Substitutions in a minibinder against a Sphingomonas DUF4402 domain-containing protein

The target is a DUF4402 domain-containing protein from Sphingomonas.

Target sequence: MPRRFITSCPRTCVGAATVLCALLASTSASATAVAGAASVTIVAPVIAREEAPLAFGSIDSSSSGVVLTVNPDGTTRCSRAASCTGRASPAIFALTGTAGERVGVTVTDHATLSSAAGDSLQVALTLGSPQLDLIAGKARVAIGGEIIVPAGQAPGGYHGAFHVDVDYQ

Starting binder sequence: MRFELKKADNHVLLGEISDDGKTFRAFLRRKGKEIFLYEGNSKAKFERYVKNMRAFILEIAALD

All structures and binding outcomes here are computed predictions, with no measurements behind them.

Round 1 makes E39F on the binder's fourth strand, where the backbone of Glu39 hydrogen-bonds to target Ser120. With E39F, predicted binding stays about where it was. Phe39 keeps the same hydrogen bond, which needs no particular side chain, and that may be why exchanging an acid for an aromatic ring matters so little. The starting design remains the running best.

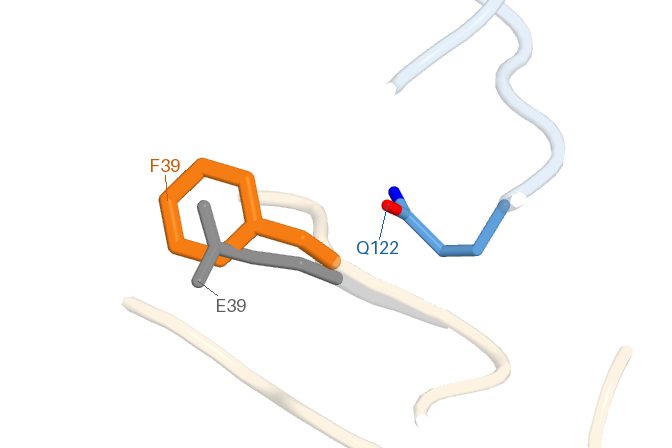
E39F beside target Gln122, with the old side chain in gray, the new one in orange and the target in blue. In every panel, a dashed line is a polar contact in that particular model; the discussion ignores those that don't recur across predictions.

Round 2 makes E39K+E59I+L63K. Besides Glu39, this replaces two residues of the binder helix: Glu59, which grazes target Ser64, Gly65 and Arg80, and Leu63, which rests against target Ser79. Carrying these substitutions, the binder is predicted to be far weaker than the running best. It cannot be placed reliably on the target, so its new contacts are unknown. Removing an acid and adding a lysine near target Arg80 could be electrostatically unfavorable, but no substitution is tested alone.

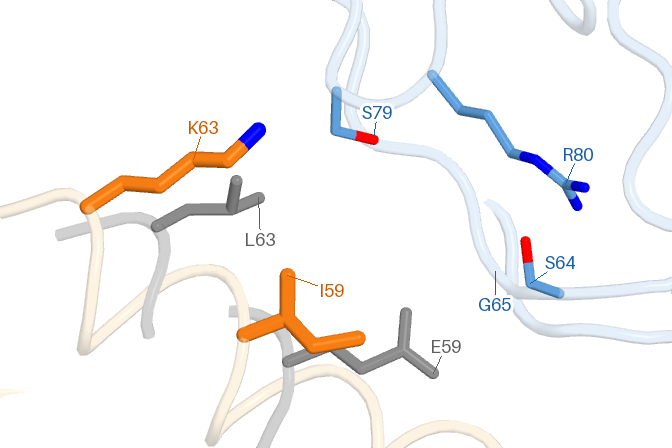
L63K and E59I with target Ser64, Gly65, Ser79 and Arg80.

Round 3 makes F36L+L37T+E39K, all on the fourth strand. Binder Phe36 lies against target His110 and Gln122, Leu37 against target Ile148, and Glu39 bonds to target Ser120. Assessed for binding to the target, the variant is predicted to hold less strongly than the running best. No dependable binding arrangement emerges. Smaller side chains at 36 and 37 may cover the target less well, though Lys39 could also contribute.

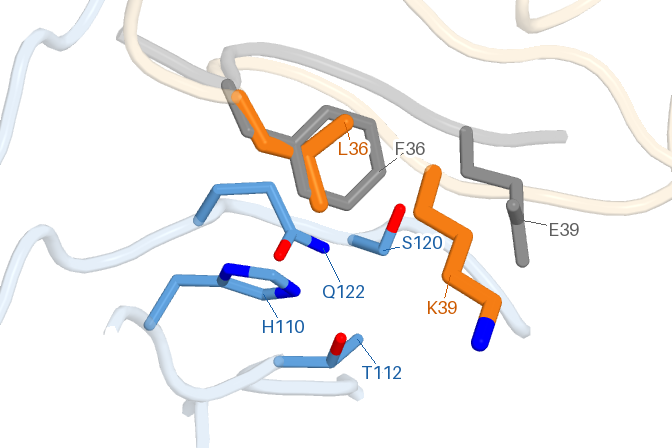
F36L and E39K with target His110, Thr112, Ser120 and Gln122.

Round 4 makes N52S in the helix. Binder Asn52 sits against target Ala151 and hydrogen-bonds to its backbone. The substitution leaves the modelled complex about as stable as before, and it is not kept. Ser52 retains the hydrogen bond but loses the packing, while binder Lys31 comes near the similarly charged target Arg77. A small polar side chain seems sufficient at 52.

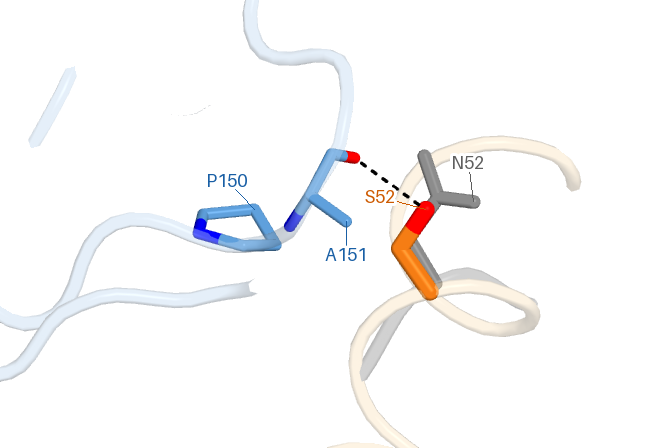
N52S with target Pro150 and Ala151.

Round 5 makes L28F+F36Y+L63D. Binder Leu28, on the third strand, only brushes target Ile148, while Phe36 meets target His110 and Gln122 and Leu63 meets target Ser79. Where these substitutions are made, predicted affinity drops steeply. The modelled complex is too uncertain to show contacts. Aspartate is short and costly to strip of water, so it may be a poor replacement at 63, but either new aromatic residue could share the blame.

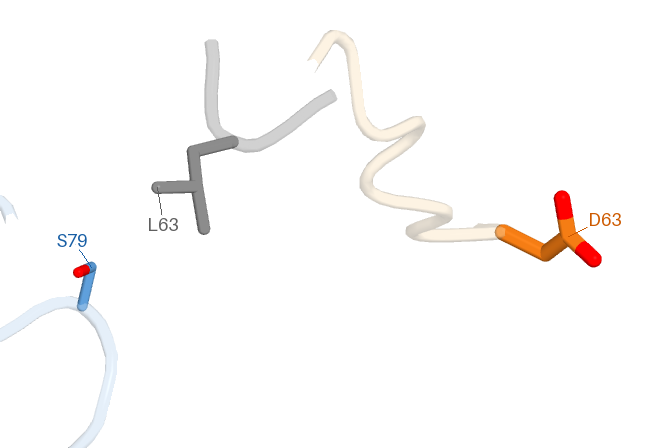
L63D with target Ser79, overlaid on the earlier design's position.

Round 6 makes Y38F+K45V+I60L. On the fourth strand, binder Tyr38 skims target Gln122. In the helix, Lys45 forms a salt bridge with target Asp119, and Ile60 lightly touches target Val67 and Ile148. With this combination, predicted binding goes down. Phe38 and Leu60 still make only marginal contact, and Val45 stays near Asp119 with no charge to pair with it. The lost salt bridge is the most visible candidate for the decline, although it is not isolated.

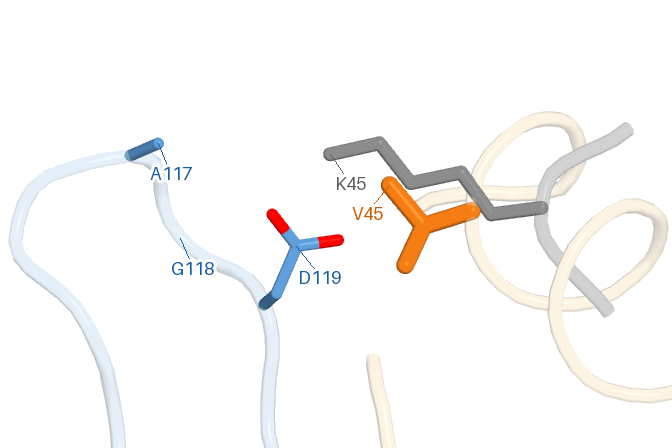
K45V with target Ala117, Gly118 and Asp119.

Round 7 makes Y38L+M53N+L63P. Binder Met53, midway along the helix, lies across target Ile148 and Pro150. Tyr38 skims target Gln122, and Leu63 rests on target Ser79. Carrying these changes, the binder is expected to be much weaker than the running best, and its position on the target is unresolved. Asparagine would offer a polar amide to a nonpolar patch, and proline could distort the end of the helix. Either is a plausible cause.

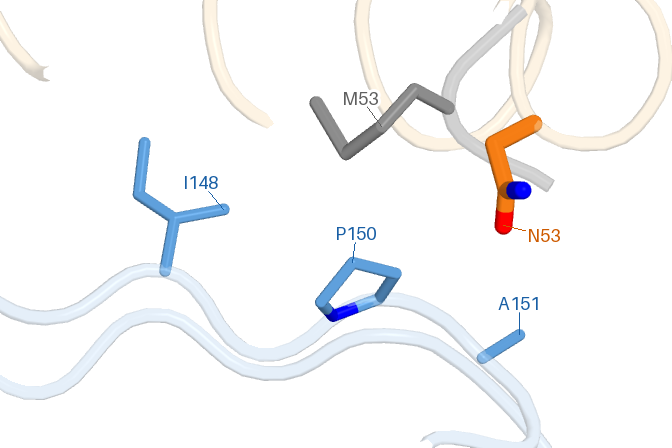
M53N with target Ile148, Pro150 and Ala151.

Round 8 makes L37F alone, replacing the binder leucine that leans on target Ile148. In the computed assessment, the variant binds the target less strongly than the running best. There is no trustworthy placement from which to read the contacts of Phe37. Since both residues are hydrophobic, the likelier difficulty is the size or shape of the rigid ring.

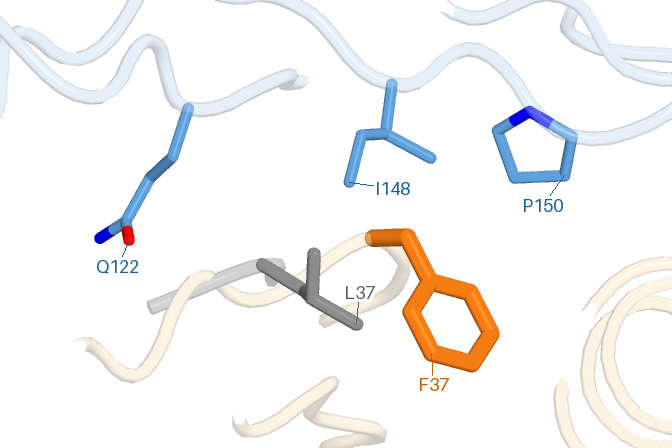
L37F with target Gln122, Ile148 and Pro150.

Round 9 makes L37F+F56A+E59D. Binder Leu37 touches target Ile148, Phe56 spreads over target Gly65, Val66, Val67 and Ile148, and Glu59 grazes target Ser64, Gly65 and Arg80. The predicted outcome is a greatly destabilized complex, with no clear binding geometry. The setback is larger than with L37F alone, which implicates the helix substitutions. Cutting Phe56 back to a methyl group would remove a broad nonpolar contact, though its effect cannot be separated from that of Asp59.

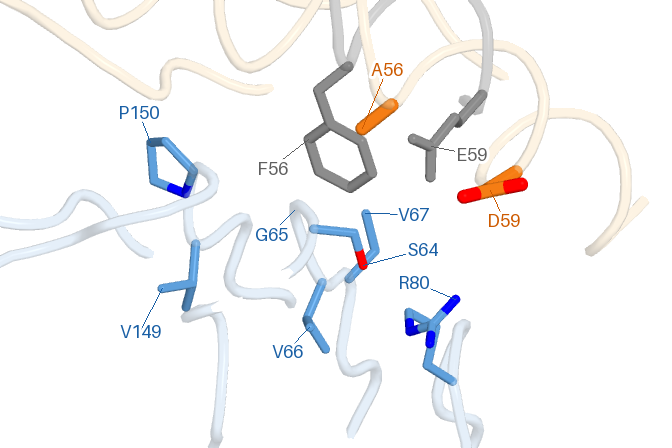
F56A and E59D with target Ser64, Gly65, Val66, Val67, Arg80 and Pro150.

Round 10 makes L63Y near the end of the helix, where binder Leu63 rests on target Ser79. Where L63Y is made, predicted affinity climbs. Tyr63 keeps the Ser79 contact, also lies against target Val67 and Arg77, and forms a backbone hydrogen bond with Arg77. The larger ring probably helps by spanning neighboring target strands that leucine does not engage. This variant becomes the running best.

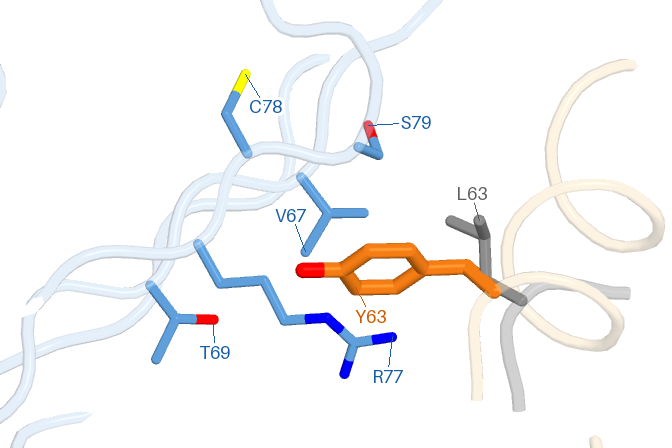
L63Y with target Val67, Thr69, Arg77, Cys78 and Ser79.

Round 11 makes F36E+L37N+E39K. These binder strand positions contact target His110 and Gln122, Ile148, and Ser120, respectively. With the three substitutions, computed binding goes down. Glu36 and Asn37 merely brush target Gln122, and Lys39 has no lasting contact. Elsewhere, binder Arg30 settles on target Ile148, and binder Lys31 and Lys33 form salt bridges with target Glu146 and Asp109. However, binder Lys45 loses target Asp119, and Met53 loses target Ile148. The interface appears to shift, with new charge pairs failing to repay the lost hydrophobic packing.

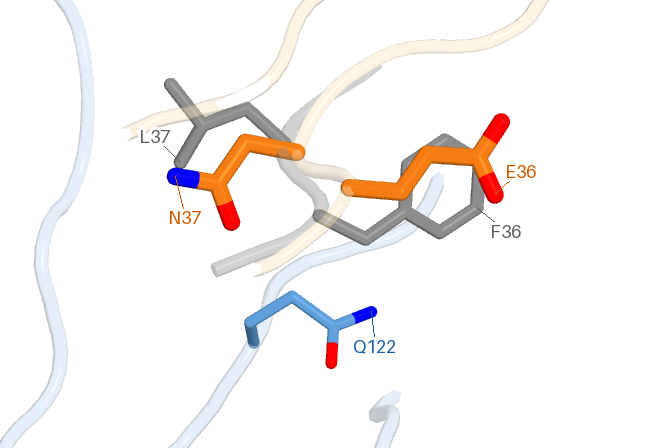
F36E and L37N with target Gln122, the old binder overlaid on the new position.

Round 12 makes A61V, at a binder helix position with no consistent target contact. Carrying A61V, the binder is predicted to be far weaker than the running best, and it finds no well-defined place on the target. The contacts do not explain this result.

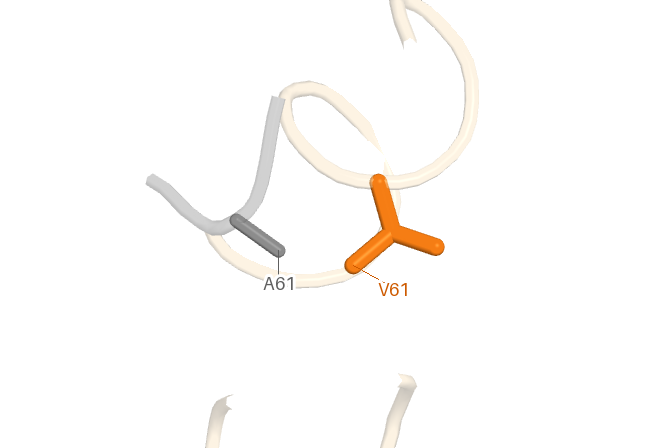
A61V overlaid on the earlier design's position, with no target residue near enough to draw.

Round 13 makes A8S+F56M+I57F. Binder Ala8, on the first strand, and Ile57, in the helix, have no regular contact with the target, while Phe56 covers target Gly65, Val66, Val67 and Ile148. Assessed against the target, this variant is predicted to bind more strongly than the running best, and it takes that place.

Met56 keeps Gly65, Val66 and Ile148 and trades Val67 for target Pro150. Ser8 and Phe57 stay out of the interface. Binder Ile60 now presses on target Ile148, and Tyr63 gains a hydrogen bond to the backbone of target Thr69. On the fourth strand, Leu37 loses its packing and Glu39 its hydrogen bond. Flexible methionine may let the helix seat more closely at the strand's expense, but the other two substitutions could act through the binder's fold.

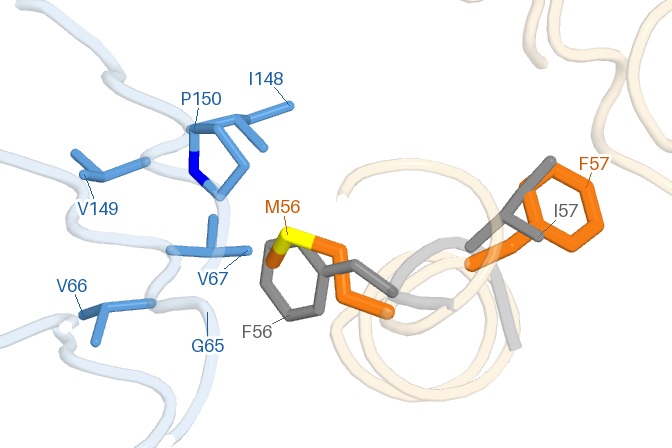
F56M and I57F with target Gly65, Val66, Val67, Ile148, Val149 and Pro150.

Round 14 makes M1R+L58D+A61V. Binder Met1 begins the first strand, Leu58 and Ala61 are in the helix, and none stays in contact with the target. The predicted outcome is a more stable complex, and all three substitutions join the running best. The new residues do not engage the target either, so contacts offer no explanation. A61V alone is strongly unfavorable in round 12, which suggests that its effect depends on the surrounding sequence.

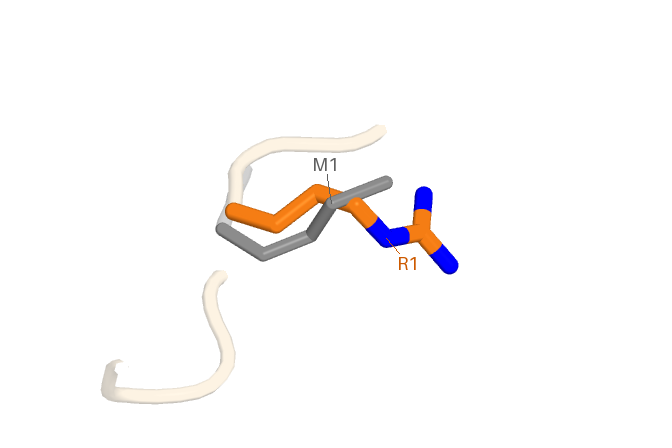
M1R, with no target residue near enough to draw.

Round 15 makes F36L+L37Y+N52Y. Binder Phe36 lies on target His110 and Gln122, Leu37 now only grazes target Gln122 and Ile148, and Asn52 hydrogen-bonds to the backbone of target Ala151. Where these substitutions are made, modelled affinity falls sharply.

Leu36 keeps only His110. Tyr37 reaches target Ala124 and Ile148, and binder Ile35 also meets Ala124. Tyr52 gives up the hydrogen bond and lies on target Pro150, which binder Met53 and Met56 both lose, and Met56 also leaves target Val66. The bulky tyrosines may win their contacts by displacing more useful helix packing.

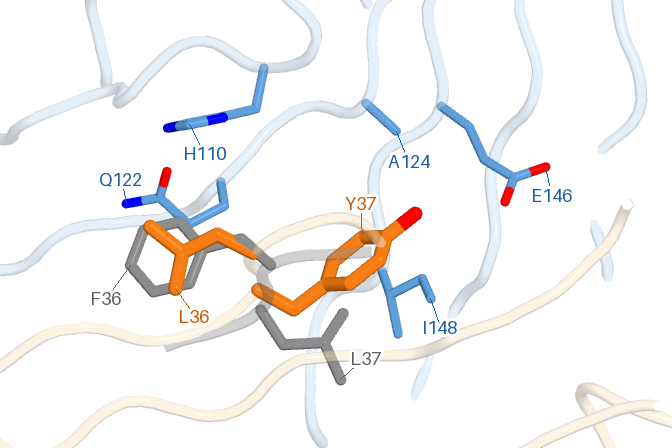
L37Y and F36L with target His110, Gln122, Ala124, Glu146 and Ile148.

Round 16 makes Y49I+I60R+A62G, all in the helix. Binder Tyr49 rests on target Pro150 and Ile60 on target Ile148, while Ala62 has no persistent contact. With these changes, predicted binding goes far down, and the bound arrangement is uncertain. Each substitution has a possible cost: Ile49 removes a ring from against proline, Arg60 brings charge to a hydrophobic contact, and Gly62 may loosen the helix.

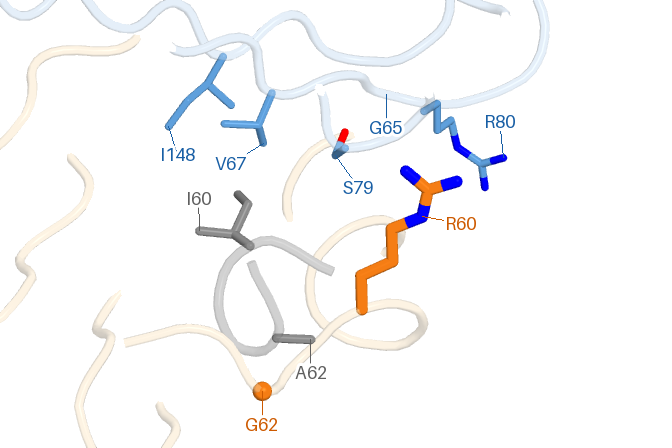
I60R and A62G with target Gly65, Val67, Ser79, Arg80 and Ile148, overlaid on the earlier design's position.

Round 17 makes E39M+I60T+Y63F. Binder Glu39 now just skims target Ser120, and Ile60 sits on target Ile148. Tyr63 lies against target Val67, Arg77 and Ser79 and hydrogen-bonds with target Thr69 and Arg77. Carrying this set, the binder is expected to be much weaker than the running best.

Phe63 contacts Val67 and Ile148 but makes none of those hydrogen bonds. Thr60 disengages, and Met39 remains marginal. Binder Met56 also loses target Pro150, and Glu59 loses a hydrogen bond to target Ser79. The tyrosine hydroxyl probably helps anchor this end of the helix, although the smaller, more polar Thr60 may matter too.

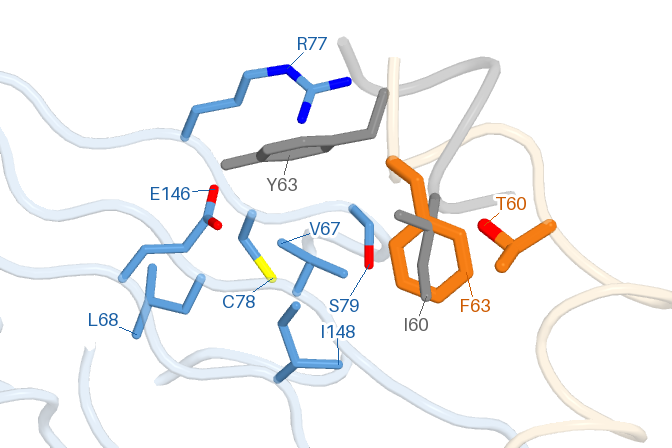
Y63F and I60T with target Val67, Leu68, Arg77, Ser79, Glu146 and Ile148.

Round 18 makes L37Q+E59D+I60L. Binder Leu37 grazes target Gln122 and Ile148, and Ile60 rests on Ile148. Glu59 hydrogen-bonds to target Ser79 and forms a salt bridge with target Arg80. In the computed assessment, the variant binds less strongly than the running best. Gln37 and Leu60 keep their predecessors' contacts, but Asp59 loses both partners, and binder Met56 loses target Val66. Aspartate has the same charge as glutamate on a shorter side chain, so inadequate reach is a likely contributor.

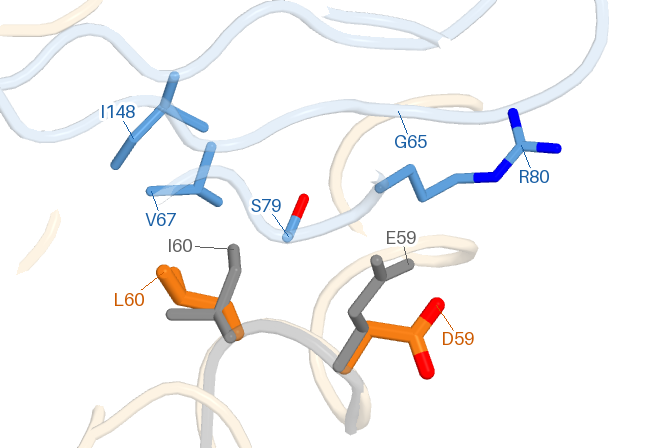
I60L and E59D with target Gly65, Val67, Ser79, Arg80 and Ile148.

The best design overall comes from round 14. It carries M1R+A8S+F56M+I57F+L58D+A61V+L63Y and is predicted to bind far better than the starting design.

Final binder sequence: RRFELKKSDNHVLLGEISDDGKTFRAFLRRKGKEIFLYEGNSKAKFERYVKNMRAMFDEIVAYD

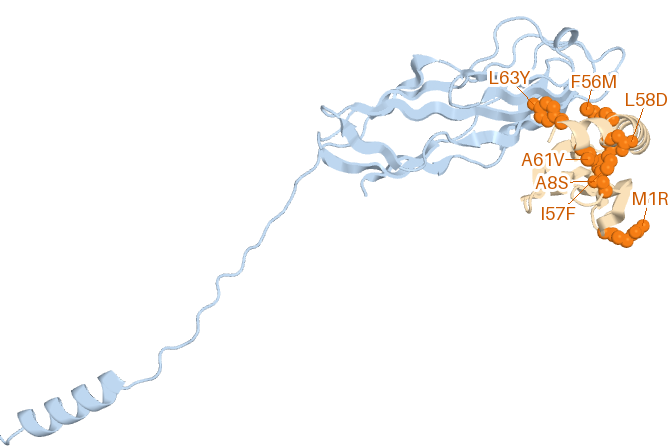
The final complex, with the target in pale blue, the binder in pale orange and the side chains that differ from the start as orange spheres.

The predictions favor a binder helix that lays nonpolar side chains over target Ile148 and Pro150: an aromatic ring at 49, methionines at 53 and 56, and an aliphatic residue such as isoleucine at 60. The clearest single gain is tyrosine at binder position 63, which combines packing on target Val67, Arg77 and Ser79 with hydrogen bonds to target Thr69 and Arg77. Around this core, the favored design has a small hydrogen-bonding residue at 52 for the backbone of target Ala151, and a glutamate at 59 long enough to reach target Ser79 and Arg80. From the binder's strands, Arg30 pairs with target Glu146 and Phe36 covers target His110 and Gln122. Binder Asp64 also lies near Glu146, a possible repulsion that remains untested.

The predictions disfavor aromatic bulk at binder position 37, along with combinations that shrink the helix's packing residues, make them polar or charged, shorten Glu59 or remove the Tyr63 hydroxyl. Most of these lessons come from grouped substitutions, so their assignment to single positions is tentative. Positions outside the interface, such as binder residue 61, can also change predicted binding greatly and are best judged in the sequence that will carry them.